The target was an ArsR family transcriptional regulator from Haloferacales. Its site combined an arginine-rich N-terminal segment with nearby helices and a charged loop.

Target sequence: MRLRRPTDFLILDVLSDGERNTGANIADLIERDRGYVNTQLPTIEDQGFVKKIGPHQNSGLYQITPLGIAAVQKQSLYSESEDEFETAIRELADQIEITRPSVTIHK

Starting antibody Fv: VH: QITLKESGPTLVKPTQTLTLTCTVSGFSLTDYSVHWIRQPPGKALEWLGVISFSGRTRYNAAFMSRLTITKDNSKNQVVLTMNNMDPVDTATYYCARIDDENPGLSYWGQGTLVTVSS VL: DIQMTQSPSSLSASVGDRVTITCKASQDIFEELAWYQQKPGKAPKLLIYDASSRATGVPDRFSGSGYGTDFTFTISSLQPEDIATYFCQQLYPYPYTFGQGTKLEIK

A model of the two together, with the target as the first chain:
């Protein structure tokens, strides 16, 4: 498990509201280059912290997973022990539910 | 091949406005930020500011009141404008870009020396 | 703004010597630190990124270490072509401030 500090955690933190976002928007929000963020997003996805939102394969949209939220909450532990970090985030992720927004139409 | 090249006047009188152009090749200004750095002769490098891929700017507070960075994505040009030049602003001016794989300023222009004197 | 204090300001060493340069940040910058080599009349060249990673094509004798506020750059066996000025730079928050430089000379 390999996360670049602080940058990968900044990416995950921006996505922690559970909303979808693009690499370009994330790059603007964390003040990094679009090309850099686009290089990091696939590696963060491969580790299970975010997922690309389809159905179009090239949508450019990403959303955080429960594991990603757990990683943000435990990020101080990452510097101390990667093994304890991995165990802690997997355990915490089982307790996280990301709910979708609901829409109410009032007549 | 990624390149950056600074162009503009090499001699400026005190109080005049300096305009330098950074012409880039091998990458899109819609994907990468461009940074401006200067170095007075024999002294340390000074970060001046950046224009982001999306067009947002950030400036070093020491220069903020007289520094403007703009760009034209279609012309591959980034423009530095610095008002009210003073002899202490004599320096070599560089534009530079961060590399994706080696995140530091990997790509630099050759630099242009700007002398400010009467 | 984060100040980068580099020491020494200059040093003189013999070919084959181990050379060490330090850089101290006024605030935590995690691992967001780069080291540059600058030869007279030339633009700086990136040697080290993320405090300890060598840039592409940089010889093994160049290395870096550190995290947080205290960073070290080392040339394990000084070569004649290593005559240059060396700079550290933090790349965490804007402005991306530089150290004042270390001028390295060969005895």
């Amino acid at each position: 498990m390999r996360l670049r500090r602080p940058t990968d955690f900044l990416i995950l933190d921006v996505l922690s509201d559970g909303e979808r976002n693009t690499g370009a928007n994330i790059a603007d929000l964390i003040e990094r280059d679009r090309g850099y963020v686009n290089t990091q997003l696939p590696t963060i996805e491969d580790q299970g912290f975010v997922k690309k939102i389809g159905p179009h394969q090239n949508s450019g949209l990403y959303q955080i997973t429960p594991l990603g939220i757990a990683a943000v909450q435990k990020q101080s532990l990452y510097s101390e022990s990667e093994d304890e970090f991995e165990t802690a985030i997997r355990e915490l992720a089982d307790q996280i539910e990301i709910t979708r927004p609901s829409v109410t139409i009032h007549k | 091949q990624i390149t950056l090249k600074e162009s503009g006047p090499t001699l400026v009188k005190p109080t005049q406005t300096l305009t330098l152009t950074c012409t880039v090749s091998g990458f899109s200004l819609t994907d990468y930020s461009v940074h401006w750095i200067r170095q007075p002769p024999g002294k340390a490098l000074e970060w001046l500011g950046v224009i982001s891929f999306s067009g947002r700017t950030r400036y070093n507070a020491a220069f903020m009141s007289r520094l403007t960075i703009t760009k034209d994505n279609s012309k591959n040009q980034v423009v530095l404008t610095m008002n009210n030049m003073d002899p202490v602003d004599t320096a070599t001016y560089y534009c530079a870009r961060i590399d994706d794989e080696n995140p530091g300023l990997s790509y630099w222009g050759q630099g242009t020396l700007v002398t400010v004197s009467s | 703004d984060i100040q980068m204090t580099q020491s020494p300001s200059s040093l003189s060493a013999s070919v084959g010597d181990r050379v060490t340069i330090t850089c101290k940040a006024s605030q935590d910058i995690f691992e967001e630190l780069a080291w540059y080599q600058q030869k007279p009349g030339k633009a700086p060249k990136l040697l080290i990124y993320d405090a300890s990673s060598r840039a592409t094509g940089v010889p093994d004798r160049f290395s870096g270490s550190g995290y947080g506020t205290d960073f070290t750059f080392t040339i394990s066996s000084l070569q004649p072509e290593d005559i240059a000025t060396y700079f550290c730079q933090q790349l965490y928050p804007y402005p991306y401030t530089f150290g004042q430089g270390t001028k390295l000379e060969i005895k």

Binding outcomes were inferred from computed structures, and neither was measured. Numbering is sequential along each chain. The prefixes H: and L: mark the binder's heavy and light chains, and unprefixed residues belong to the target. Initially, the heavy chain mainly covered Ala24 to Tyr36, while the light chain met Arg4 to Thr7, Glu31 and Arg32. Each mutant was made from the working design, the best one so far.

## Mutant 1

With H:asparagine 102 to glycine and L:tyrosine 96 to tryptophan in place, the binder was predicted to fall far below the starting design. H:Asn102 had made no stable contact, and L:Tyr96 had only grazed Glu31 and Arg32. The mutant could not be placed reliably, and these sparse contacts did not explain why.

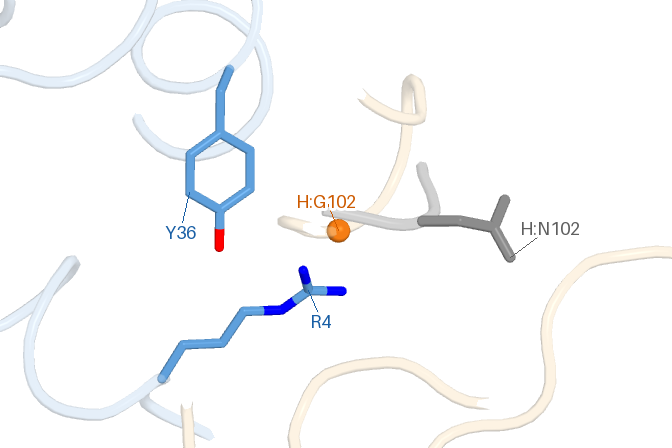
H:asparagine 102 to glycine is shown near Arg4 and Tyr36, with the old side chain gray, the new orange and target residues blue. Only one of the repeated predictions is pictured each time, with dashes for its possible hydrogen bonds; the text counts only contacts that most of the models share.

## Mutant 2

On changing H:isoleucine 98 to asparagine and L:tyrosine 94 to lysine, predicted engagement faded sharply. H:Ile98 had brushed Asp33, and L:Tyr94 had rested against Glu31. No dependable pose emerged despite lysine's complementary charge, perhaps because nonpolar surface was lost.

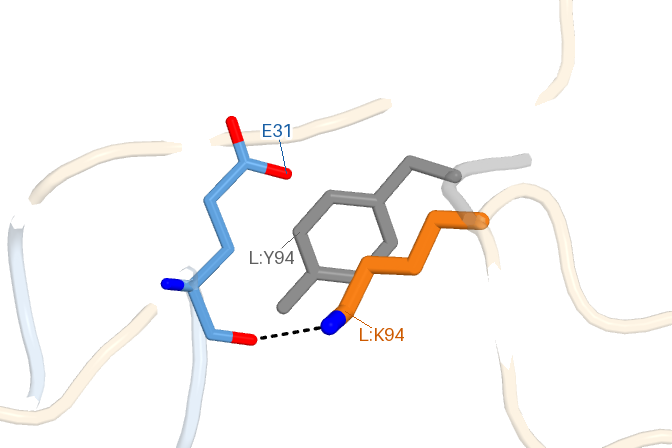
L:tyrosine 94 to lysine is shown beside Glu31.

## Mutant 3

Edited by H:serine 54 to arginine and L:tyrosine 92 to histidine, the binder was expected to bind much less strongly. The serine had hydrogen-bonded to Asp28, and the tyrosine had lain against Pro6. Either disruption could have mattered, but the new arrangement was uncertain.

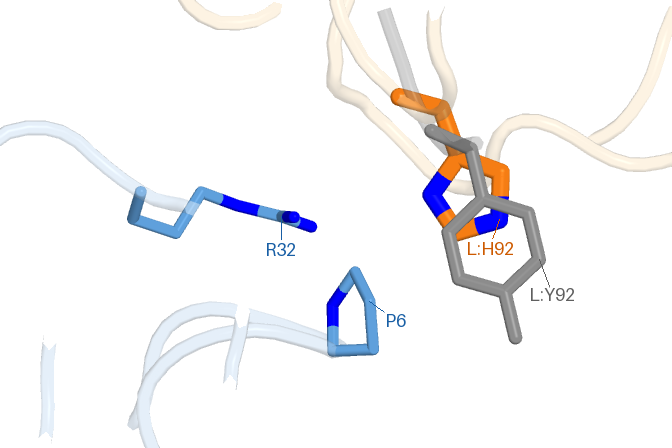
L:tyrosine 92 to histidine is shown with Pro6 and Arg32.

## Mutant 4

Introduced into the working design, H:serine 54 to arginine and H:arginine 56 to asparagine loosened predicted binding. Both original residues had held Asp28, the serine by a hydrogen bond and the arginine by a salt bridge and a bond to its backbone. No convincing complex formed, suggesting that a relocated positive charge could not replace this geometry.

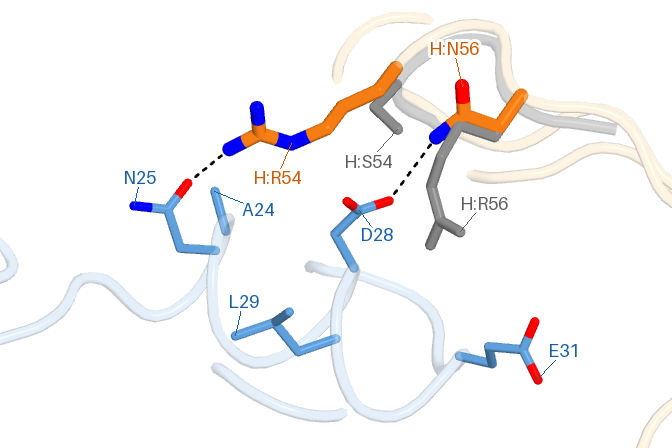
H:serine 54 to arginine and H:arginine 56 to asparagine are shown around Asp28.

## Mutant 5

With H:threonine 30 to isoleucine and H:serine 54 to methionine, the binder was predicted to underperform the working design. H:Thr30 had scarcely reached Arg34, whereas H:Ser54 had offered Asp28 a hydroxyl, which methionine lacks. That loss was a plausible cause, although the new contacts were unresolved.

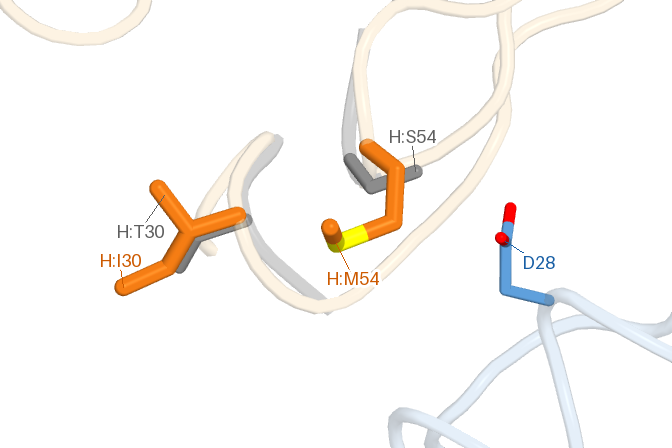
H:threonine 30 to isoleucine and H:serine 54 to methionine are shown with Asp28.

## Mutant 6

After H:aspartate 31 to glutamine and H:tyrosine 32 to histidine, modelled engagement weakened. The aspartate had paired with Arg34 and bonded backbone to backbone with Gly35, while the tyrosine had covered Asp33 and Gly35. Without a trustworthy pose, neither the lost charge nor the smaller ring could be singled out.

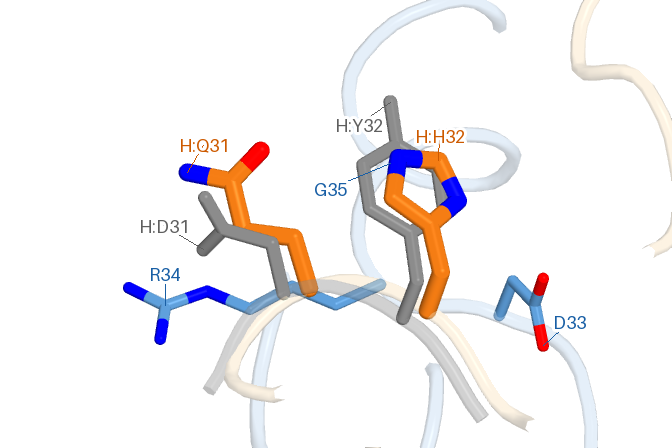
H:aspartate 31 to glutamine and H:tyrosine 32 to histidine are shown with Asp33, Arg34 and Gly35.

## Mutant 7

Given H:proline 103 to tryptophan and L:leucine 91 to tryptophan, the binder was expected to bind far more weakly. The proline had nestled against Arg4 and Tyr36, and the leucine had skimmed Arg32. The bulky indoles may have crowded the interface, which could not be modelled confidently.

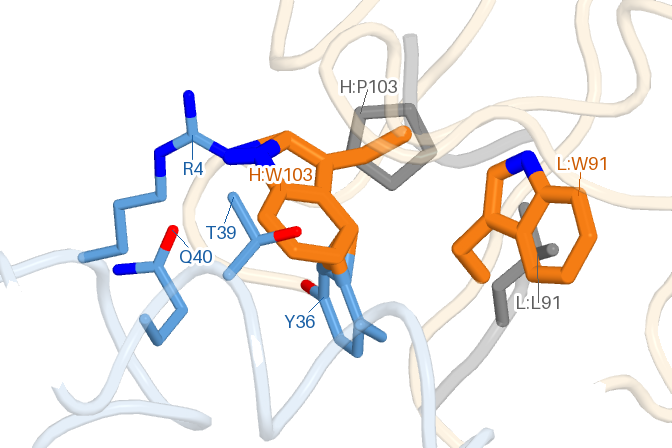
H:proline 103 to tryptophan and L:leucine 91 to tryptophan are shown near Arg4 and Tyr36.

## Mutant 8

Together, H:arginine 58 to asparagine and H:aspartate 100 to isoleucine greatly loosened computed binding. H:Arg58 had formed a salt bridge with Glu31, while H:Asp100 had touched Gly35 and bonded to the Tyr36 backbone. Losing the bridge may have contributed, though no reliable placement was found.

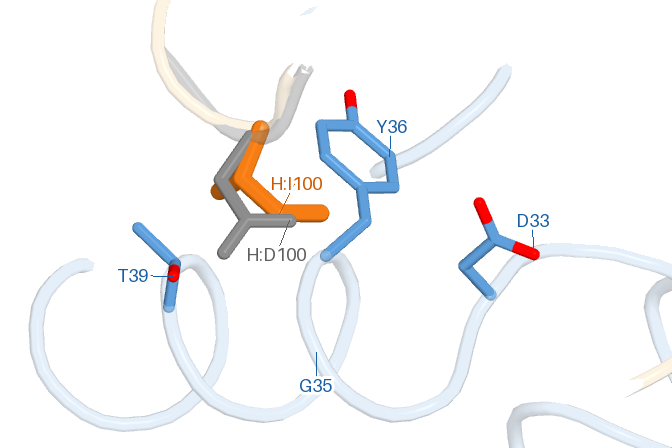
H:aspartate 100 to isoleucine is laid onto the earlier design's pose near Gly35 and Tyr36.

## Mutant 9

With H:phenylalanine 53 to tyrosine and H:arginine 58 to lysine, the binder was predicted to trail the working design by far. H:Phe53 had sat among Ala24, Ala27, Asp28, Asp33 and Arg34, and H:Arg58 had paired with Glu31. Even these conservative edits left the pose uncertain, possibly because the added hydroxyl lacked room or lysine lacked arginine's reach.

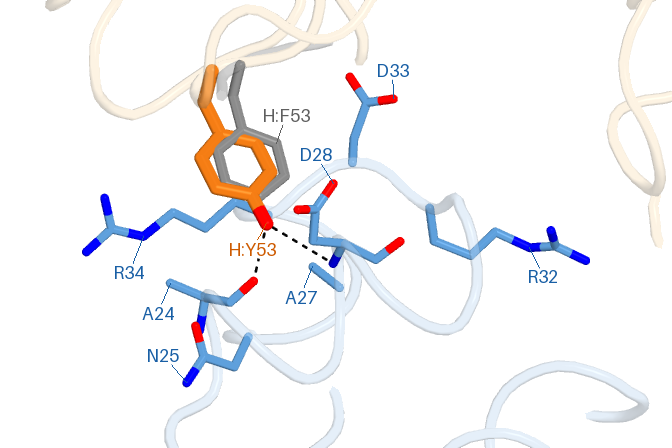
H:phenylalanine 53 to tyrosine is shown among Ala24, Ala27, Asp28 and Arg34.

## Mutant 10

Following H:serine 33 to glycine and L:phenylalanine 30 to glutamate, predicted engagement strengthened. H:Gly33 kept the backbone hydrogen bond to Asp33 but gave up the side-chain one, and L:Glu30 still lay against Pro6. Elsewhere, H:Asp100 lost its packing with Gly35. Added negative charge may have suited the basic N-terminus, although no new contact explained the gain. This mutant became the working design.

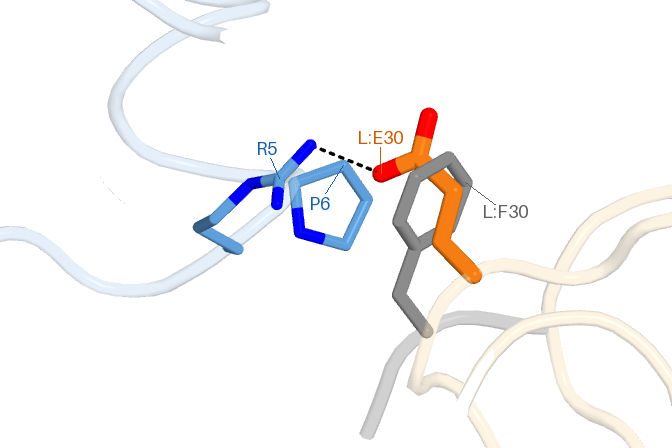
L:phenylalanine 30 to glutamate is shown beside Arg5 and Pro6.

## Mutant 11

Edited by L:glutamate 31 to tyrosine and L:glutamate 32 to methionine, the binder was expected to bind far less strongly. L:Glu31 had rested on Arg5, while L:Glu32 had met Pro6 and paired with Arg32. No credible pose remained, plausibly because both edits removed acids facing arginines.

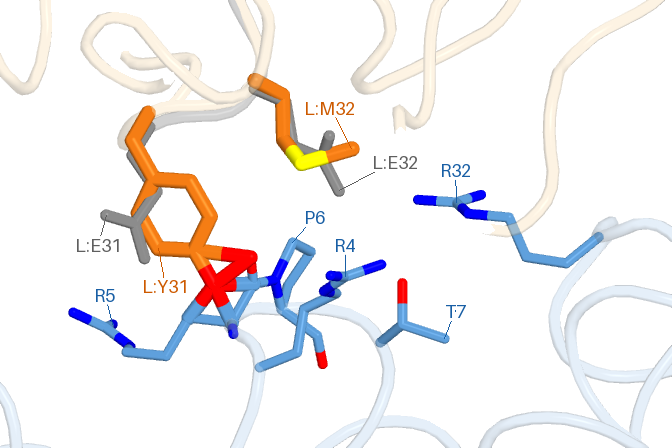
L:glutamate 31 to tyrosine and L:glutamate 32 to methionine are shown with Arg5, Pro6 and Arg32.

## Mutant 12

Engineered into the working design, H:aspartate 100 to alanine and H:asparagine 102 to glycine greatly tightened predicted binding. The aspartate had contacted Tyr36 and made a backbone hydrogen bond with Arg4, whereas alanine only brushed Tyr36 and Thr39. H:Gly102 grazed Arg4 and Tyr36, where asparagine had made no lasting contact.

H:Pro103 left Arg4, but L:Glu30 gained packing with Arg5, L:Glu31 a salt bridge to Arg2, and L:Tyr67 a hydrogen bond to Ser79. A slimmer CDR-H3 may have let the N-terminus settle against the light chain. Both edits were retained, so the glycine shared with mutant 1 was acceptable in this setting.

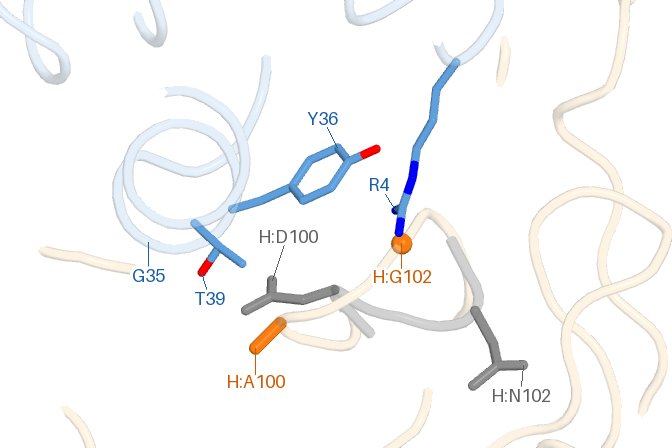
H:aspartate 100 to alanine and H:asparagine 102 to glycine are shown with Arg4, Tyr36 and Thr39.

## Mutant 13

With L:glutamate 31 to arginine and L:tyrosine 49 to valine, the binder was predicted to fare far worse than the working design. L:Glu31 had formed salt bridges with Arg2 and Arg5, but arginine merely skimmed Arg5 and Tyr78, consistent with charge repulsion. The framework valine lost tyrosine's faint contact with Arg4. Neighbouring light-chain contacts with Arg5, Pro6 and Thr7 also disappeared, and new CDR-H3 contacts did not compensate.

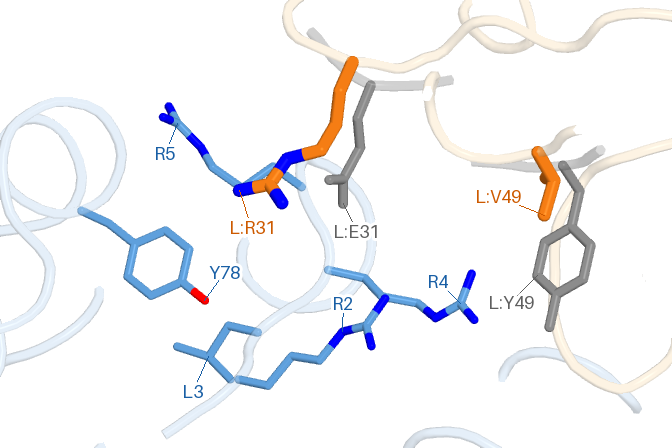
L:glutamate 31 to arginine and L:tyrosine 49 to valine are shown with Arg2, Arg4, Arg5 and Tyr78.

## Mutant 14

On changing L:serine 53 to aspartate and L:tyrosine 94 to phenylalanine, modelled engagement intensified. The serine had lacked a steady partner, whereas L:Asp53 formed salt bridges with Arg2 and Arg4, the likelier source of the gain. L:Phe94 stayed against Glu31 without a hydroxyl, while H:Glu101 lost a backbone hydrogen bond with Arg4. Both edits were carried forward.

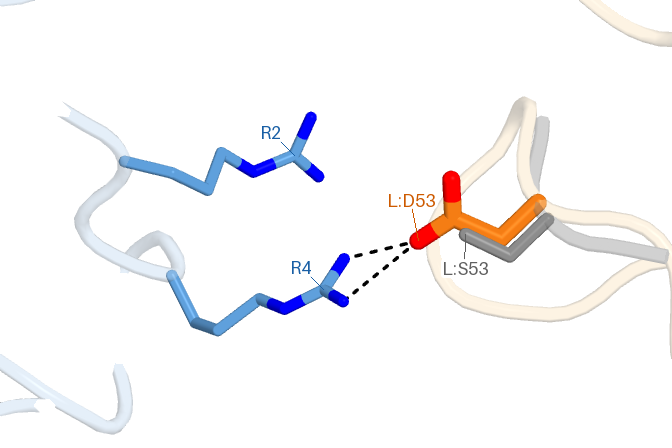
L:serine 53 to aspartate is shown beside Arg2 and Arg4.

## Mutant 15

Given L:serine 52 to aspartate and L:tyrosine 96 to tryptophan, the binder was expected to bind less strongly. L:Asp52 paired with Arg2 from a previously unengaged position, and H:Ile98 gained packing with Asp33 and Tyr36. However, L:Trp96 lost tyrosine's slight contacts with Glu31 and Arg32, and L:Phe94 left Glu31. The tryptophan, also present in mutant 1, was the likelier liability but was never tested alone.

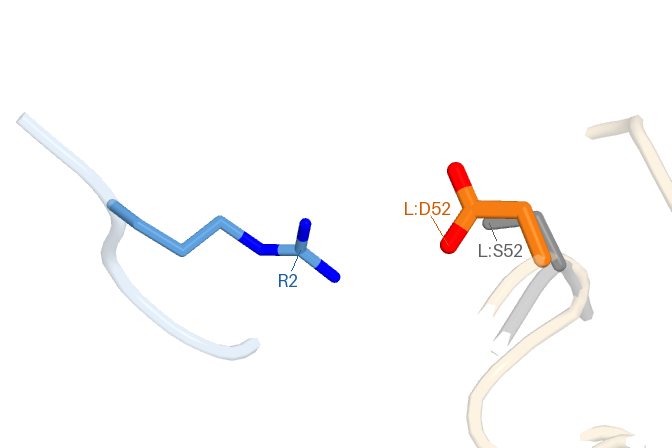
L:serine 52 to aspartate is shown beside Arg2.

## Mutant 16

Together, H:aspartate 31 to histidine and H:alanine 100 to arginine roughly preserved predicted binding. Histidine kept the backbone bonds to Arg34 and Gly35 and replaced the Arg34 salt bridge with packing, while H:Thr30 gained a backbone bond to Arg34. H:Arg100, like alanine, made only glancing contacts. The salt bridge thus appeared replaceable, but the working design was left unchanged.

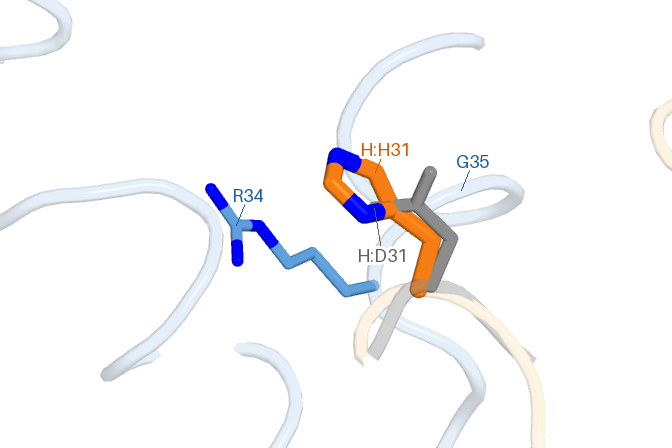
H:aspartate 31 to histidine is shown with Arg34 and Gly35.

## Mutant 17

With H:phenylalanine 53 to valine and H:proline 103 to tyrosine, the binder was predicted to fall far short of the working design. The phenylalanine had contacted Ala27, Asp28, Asp33 and Arg34, and the proline Tyr36. Valine may have left a gap, or tyrosine reshaped CDR-H3, but the pose was too uncertain to tell.

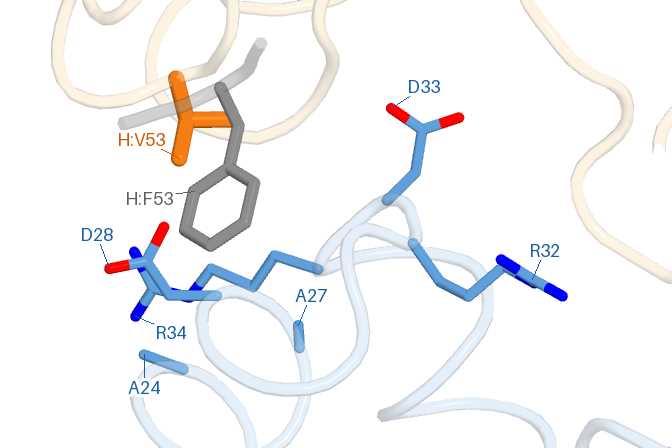
H:phenylalanine 53 to valine is laid onto the earlier design's pose near Ala27, Asp28 and Arg34.

## Final design

Mutant 14, which included the edits of mutants 10 and 12, was the best overall and was predicted to bind far better than the start, with a confidently modelled interface.

Final Fv: VH: QITLKESGPTLVKPTQTLTLTCTVSGFSLTDYGVHWIRQPPGKALEWLGVISFSGRTRYNAAFMSRLTITKDNSKNQVVLTMNNMDPVDTATYYCARIDAEGPGLSYWGQGTLVTVSS VL: DIQMTQSPSSLSASVGDRVTITCKASQDIEEELAWYQQKPGKAPKLLIYDASDRATGVPDRFSGSGYGTDFTFTISSLQPEDIATYFCQQLYPFPYTFGQGTKLEIK

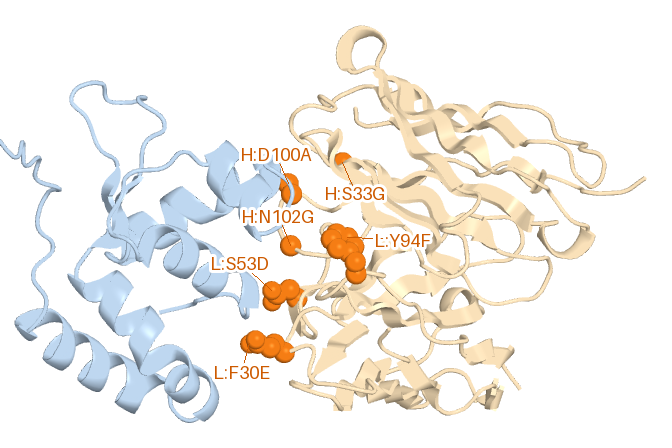
The final complex is shown with the target pale blue, the binder pale orange and side chains differing from the start as orange spheres.

The predictions favored an acidic light-chain surface, with L:Glu31, L:Asp50 and L:Asp53 meeting Arg2, Arg4 and Arg5, and L:Glu32 meeting Arg32. On the target's acidic patch, they favored H:Ser54 and H:Arg56 at Asp28, and H:Arg58 at Glu31. Rings supplied the packing: H:Phe53 between Ala27 and Arg34, H:Tyr32 at Asp33 and Gly35, H:Pro103 at Tyr36, L:Tyr92 at Pro6 and L:Phe94 at Glu31. Backbone bonds seemed to matter more than side chains at H:31 and H:33. Small residues at H:100 and H:102 were favored together, although H:100 also accommodated arginine.

Because edits came in pairs, individual assignments remained inferences. With that limit, the predictions argued against removing the CDR-L1 acids, altering the CDR-H2 contact residues, or placing larger aromatics at H:103, L:91 and L:96.